Side-chain replacements in a nanobody directed at ADP-ribosylation/crystallin J1

The target is ADP-ribosylation/crystallin J1 from Bacteroidota. Its site combines helices and loops and is rich in aromatic side chains. Every structure and outcome described here comes from computation, and none from measurement.

Target sequence: MKTVQLYRPVGIREYELILESDSTCFPPRLSWQPIFYPVLNQPYAEQIACEWNTLDEFSGYCGIVTQFALSESHYNTYVVQEVGGSIHNELWVPAEELTLFNEHIVGKIEVVKVFLGEKFIMPDSELLTPTLLKFR

Starting nanobody: QVQLVESGGGLVQAGGSLRLSCAASGSLSSATLMGWYRQAPGKQRDFLAVINSVGVTLYADSVKGRFTISRDNAKNTAYLQMNSLKVEDTAVYYCAAPNRFMPSVVYWGQGTQVTVSS

Numbering runs sequentially along each chain, not by an antibody scheme. The target's loops present Trp32, Gln33, Pro34, Tyr37, Glu90 and Trp92, and its helices add Ile48, Trp52 and Phe58. The nanobody's CDR2 lies against the Pro34 and Trp92 region, while CDR3 spans loops and helices. Each round makes replacements in the reference, the best nanobody so far, which is initially the starting design.

1. Replacing Leu58 with Val in CDR2 and Pro103 with Gly in CDR3 scores below the reference. Leu58 rests on target Ile35, Trp92 and Pro94, and Pro103 on target Phe58. The variant cannot be placed reliably, perhaps because valine shortens a hydrophobic contact while glycine loosens the loop.

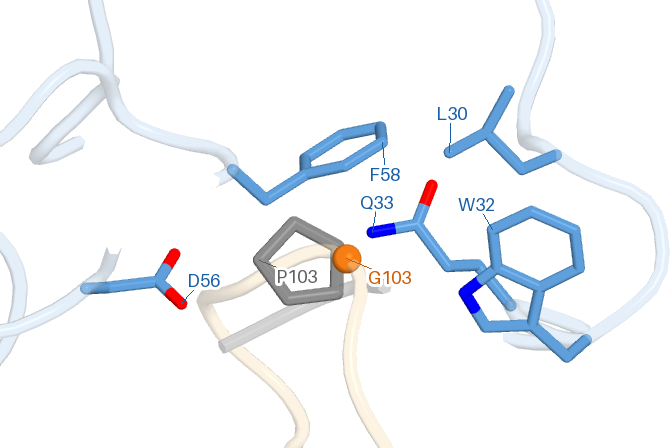
Pro103 to Gly near target Trp32, Gln33 and Phe58, with the old side chain gray, the new orange and the target's residues blue. These views use one predicted model apiece and draw its polar contacts as dashes; a bond that most other predictions lack is treated as absent in the text.

2. Leu58 to Phe, with Phe101 to Leu in CDR3, scores far below the reference. No dependable pose emerges. A rigid ring may fit poorly beside target Trp92, and leucine may not reproduce Phe101's packing against target Ile48 and Trp52.

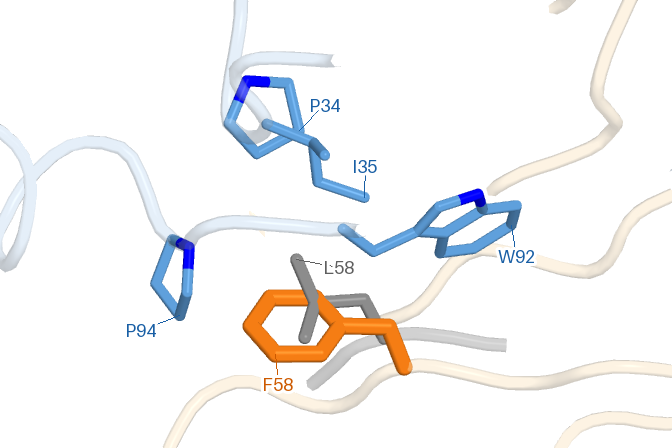
Leu58 to Phe beside target Pro34, Ile35, Trp92 and Pro94.

3. A design carrying Leu58 to Ile and CDR3 Ser104 to Arg scores far below the reference. The small Ser104 lies against target Phe58, where a long, charged arginine could be awkward, and isoleucine branches nearer the backbone than leucine. The variant's placement is too uncertain to test either explanation.

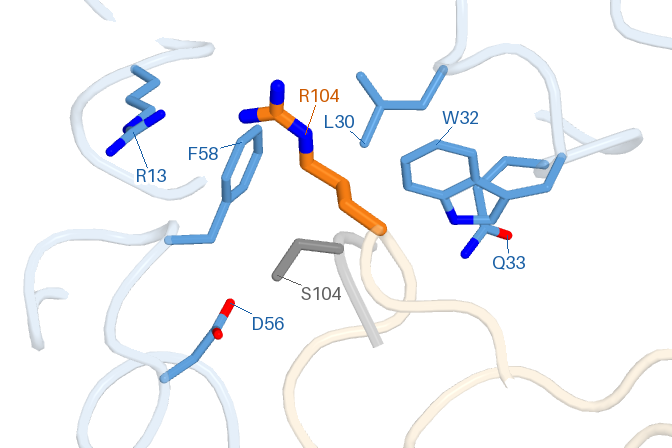
Ser104 to Arg, overlaid on the earlier pose, near target Trp32, Asp56 and Phe58.

4. Arg100 to Lys and Pro103 to Ala, both in CDR3, score above the reference and are carried forward. Lysine preserves the packing on target Tyr37 and the salt bridge to Glu90. Alanine keeps the backbone hydrogen bonds to target Trp32 and Gln33 but leans on Gln33 instead of Phe58, suggesting that proline's ring is dispensable.

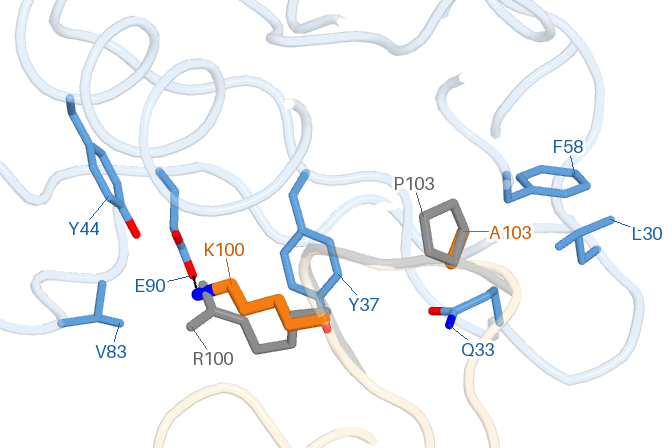
Pro103 to Ala and Arg100 to Lys among target Gln33, Tyr37, Phe58 and Glu90.

5. Val56 to Glu in CDR2 and Met102 to Ile in CDR3 score about level with the reference and are not kept. Both retain their target partners, Glu56 adding Gln81 and Ile102 adding Asn53. Losses elsewhere may offset this, since binder Ala31 and Phe101 leave target Trp52.

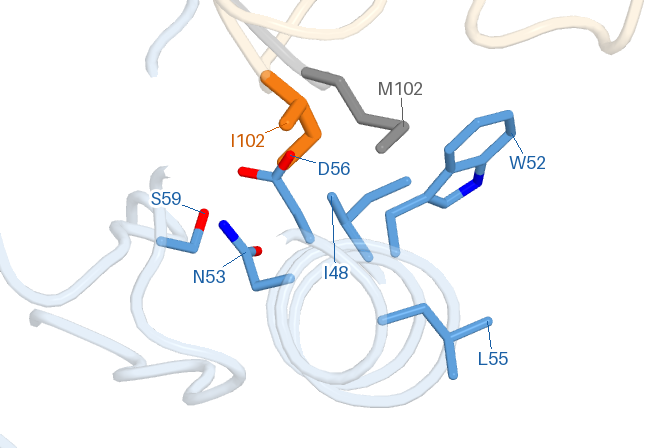
Met102 to Ile beside target Trp52, Asn53 and Asp56.

6. With Leu33 to Pro in CDR1 and Pro98 to Val in CDR3, the design scores far below the reference. The original residues only graze the target, so direct contacts do not explain why no credible pose results. Adding one proline and removing another may reshape the loops.

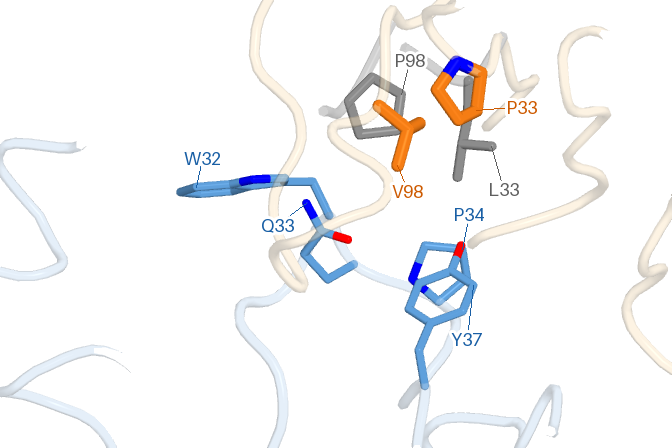
Pro98 to Val and Leu33 to Pro, overlaid on the earlier pose, near target Trp32, Gln33 and Tyr37.

7. Val56 to Ser and CDR3 Asn99 to Leu together score far below the reference. Val56 ordinarily covers target Trp92, and Asn99 makes a backbone hydrogen bond to target Gln33. The new complex is poorly defined, but serine offers less hydrophobic surface and leucine might disturb the local backbone.

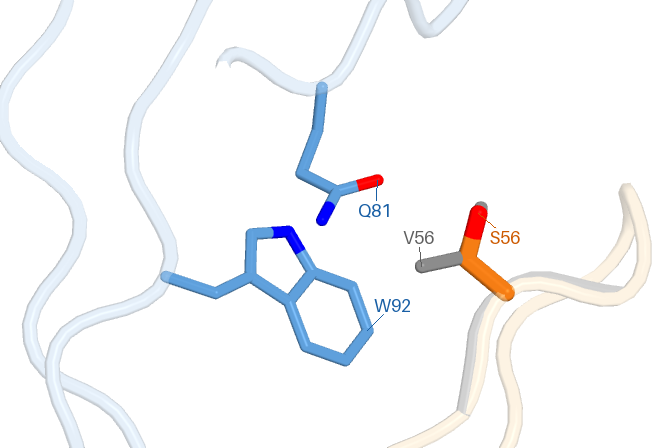
Val56 to Ser, overlaid on the earlier pose, beside target Gln81 and Trp92.

8. Pairing CDR1 Ser29 to Leu with Leu58 to Val scores below the reference. The nanobody shifts, and position 58 trades target Ile35, Trp92 and Pro94 for Trp32 and Pro34. Leu29 finds no lasting partner, while binder Val50 leaves target Pro34. Valine may be too short for the original patch.

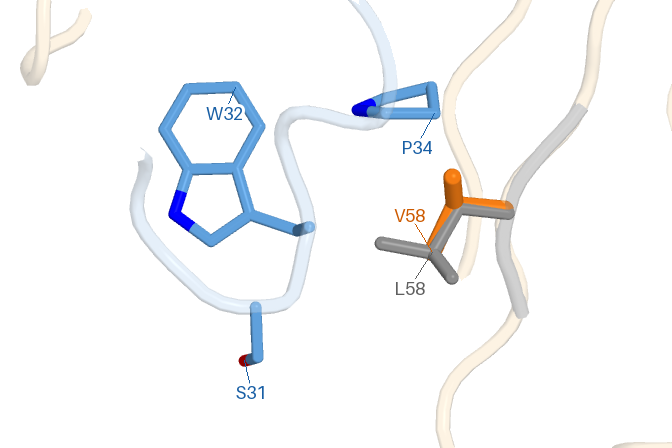
Leu58 to Val near target Ser31, Trp32 and Pro34, with the old binder overlaid on the new pose.

9. Val56 to Ile and Leu58 to Met score roughly even with the reference, which stands. Ile56 touches target Gln81 as well as Trp92, and Met58 keeps leucine's partners, consistent with a flexible hydrophobic chain suiting this patch.

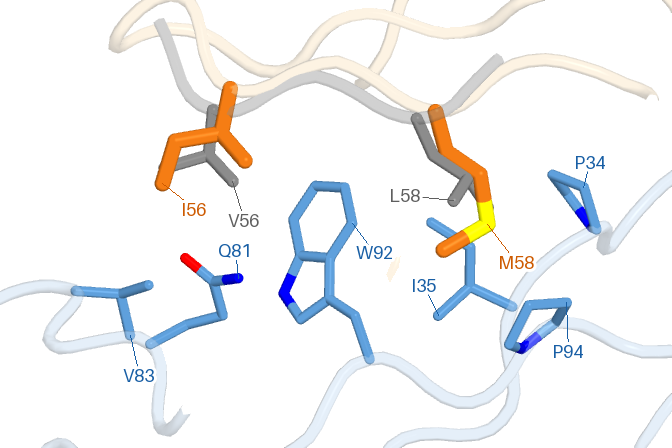
Leu58 to Met and Val56 to Ile among target Ile35, Gln81, Trp92 and Pro94.

10. Combining Pro98 to Ile with Lys100 to Ser scores far below the reference. No trustworthy pose is found. Serine lacks lysine's charge for target Glu90 and its length for target Tyr37, a plausible cause, although losing the proline may contribute.

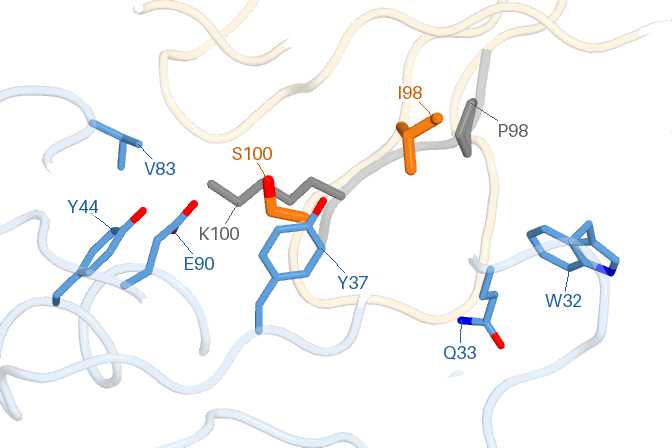
Lys100 to Ser and Pro98 to Ile near target Trp32, Tyr37 and Glu90.

11. Thr57 to Gln in CDR2 and Val106 to Ala in CDR3 score far below the reference. Neither new residue holds a target contact, whereas Val106 sits on target Trp32. The nanobody moves and Asn99 loses its hydrogen bond, suggesting that the valine helps set the orientation.

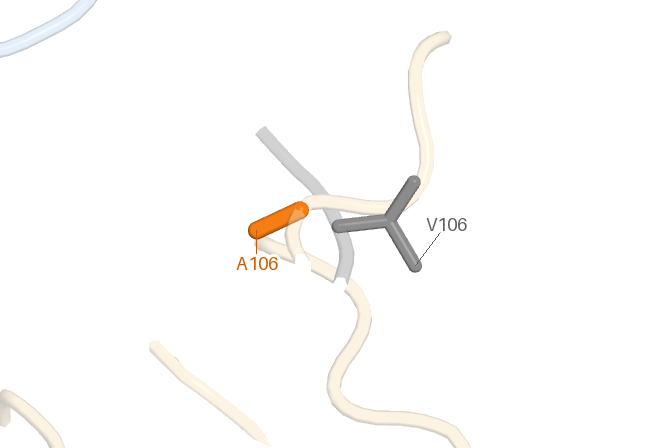
Val106 to Ala, with the old binder overlaid on the new pose and no target residue near enough to draw.

12. The CDR3 pair Asn99 to Ile and Val105 to Ile scores far below the reference. The variant has no reliable placement. Since Val105 only brushes target Trp32, disruption around Asn99's bond to target Gln33 seems the likelier cause.

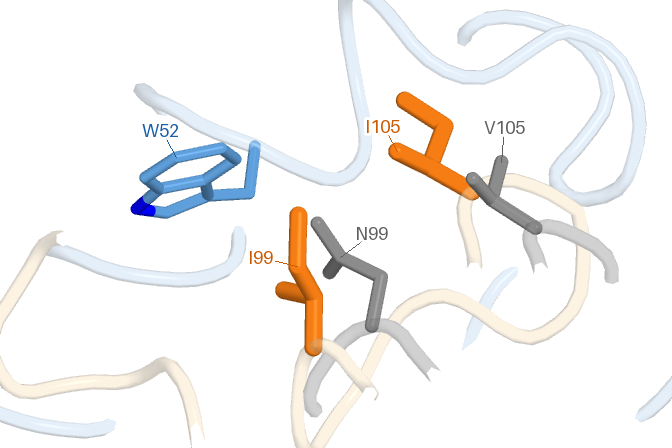
Asn99 to Ile and Val105 to Ile, shown with target Trp52.

13. Leu33 to Ile and CDR2 Asn52 to Ser score above the reference and are adopted. Position 33 still skims target Tyr37, and serine lies on target Trp92 as asparagine does, so the contacts leave the gain unexplained.

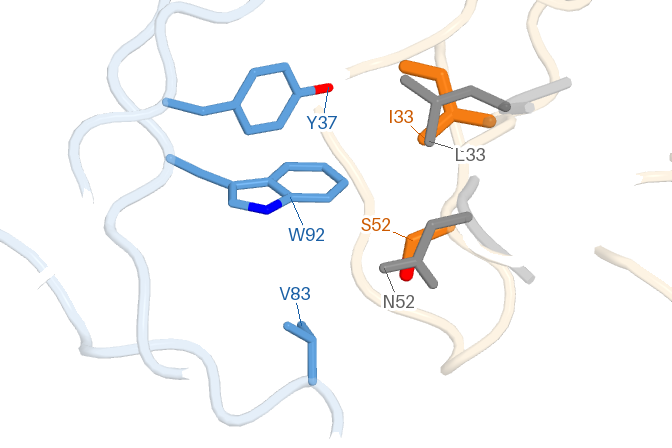
Asn52 to Ser and Leu33 to Ile beside target Tyr37, Val83 and Trp92.

14. With Ser29 to Asn and Asn99 to Gly, the nanobody scores far below the reference. Its pose is unresolved. Ser29 scarcely reaches target Trp52, whereas glycine at 99 may loosen the backbone that bonds to target Gln33.

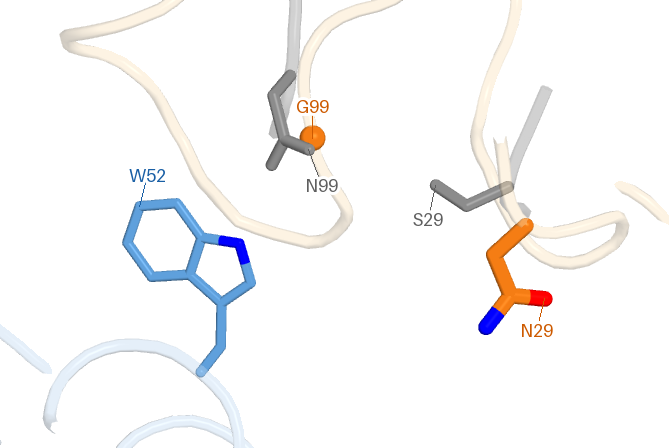
Asn99 to Gly and Ser29 to Asn, shown with target Trp52.

15. Ala31 to Thr in CDR1 and the reversion Lys100 to Arg score far below the reference. Arginine keeps the salt bridge and adds a hydrogen bond to target Tyr44. However, Thr31 and Phe101 no longer pack against target Trp52, and Asn99 loses its bond. These losses may outweigh the added contacts.

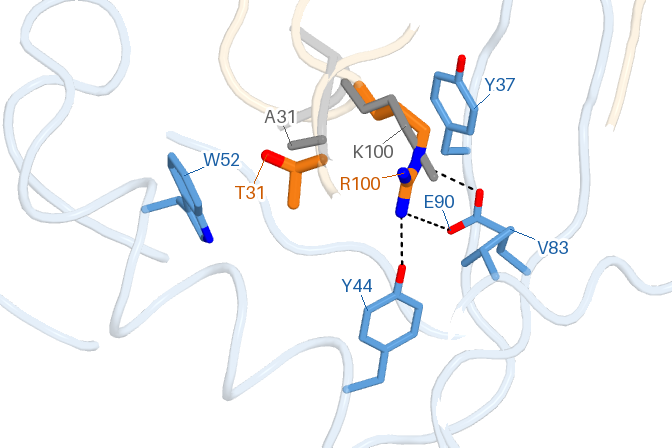
Lys100 to Arg and Ala31 to Thr among target Tyr37, Tyr44, Trp52 and Glu90.

16. Returning Ile33 to Leu alongside Leu58 to Met scores above the reference, and both are kept. Here Leu58 reaches only target Ile35 and Pro94, and methionine recovers Trp92. Binder Val54 also meets target Val83, so fuller hydrophobic coverage may explain the gain.

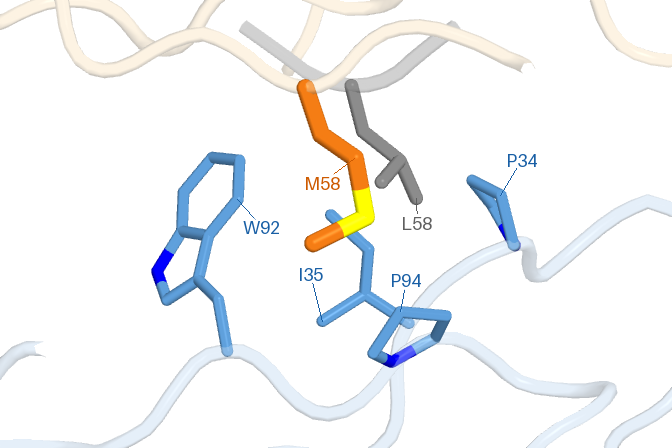
Leu58 to Met beside target Pro34, Ile35, Trp92 and Pro94.

17. Val56 to Ile with Pro98 to Ile scores below the reference. Ile56 keeps target Gln81 and Trp92, Ile98 remains peripheral, and binder Val54 loses target Val83. Because Ile56 is tolerated in round 9, suspicion falls tentatively on the missing proline.

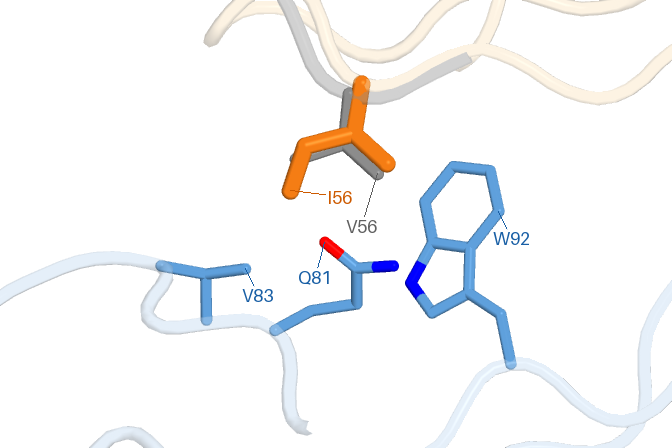
Val56 to Ile beside target Gln81, Val83 and Trp92.

The best design, from round 16, carries Asn52 to Ser, Leu58 to Met, Arg100 to Lys and Pro103 to Ala. It scores far above the start, and its interface is predicted with confidence.

Final sequence: QVQLVESGGGLVQAGGSLRLSCAASGSLSSATLMGWYRQAPGKQRDFLAVISSVGVTMYADSVKGRFTISRDNAKNTAYLQMNSLKVEDTAVYYCAAPNKFMASVVYWGQGTQVTVSS

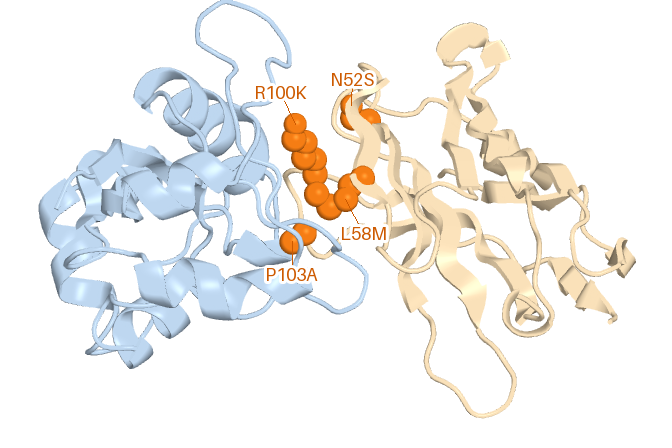
The final complex, with the target pale blue, the binder pale orange and side chains that differ from the start as orange spheres.

The predictions favor a binder that covers target Trp92 and its neighbors with a small Ser52, a hydrophobic Val56 and a flexible Met58. In CDR3 they favor a long, positive Lys100 for target Tyr37 and Glu90, and Asn99 and a small Ala103 for backbone hydrogen bonds to the target's Trp32 and Gln33 loop. Binder Ala31, Phe101 and Met102 supply nonpolar cover for target Trp52, as Val106 and Trp108 do for Trp32, and Phe47 and Val50 for Pro34.

Because replacements come in pairs, individual attributions remain inferences. Even so, every design lacking Asn99 or Pro98 scores below its reference, as do those with Val, Ile or Phe at 58. The predictions also argue against removing the charge at 100, shrinking 101 or 106, and enlarging 31 or 104.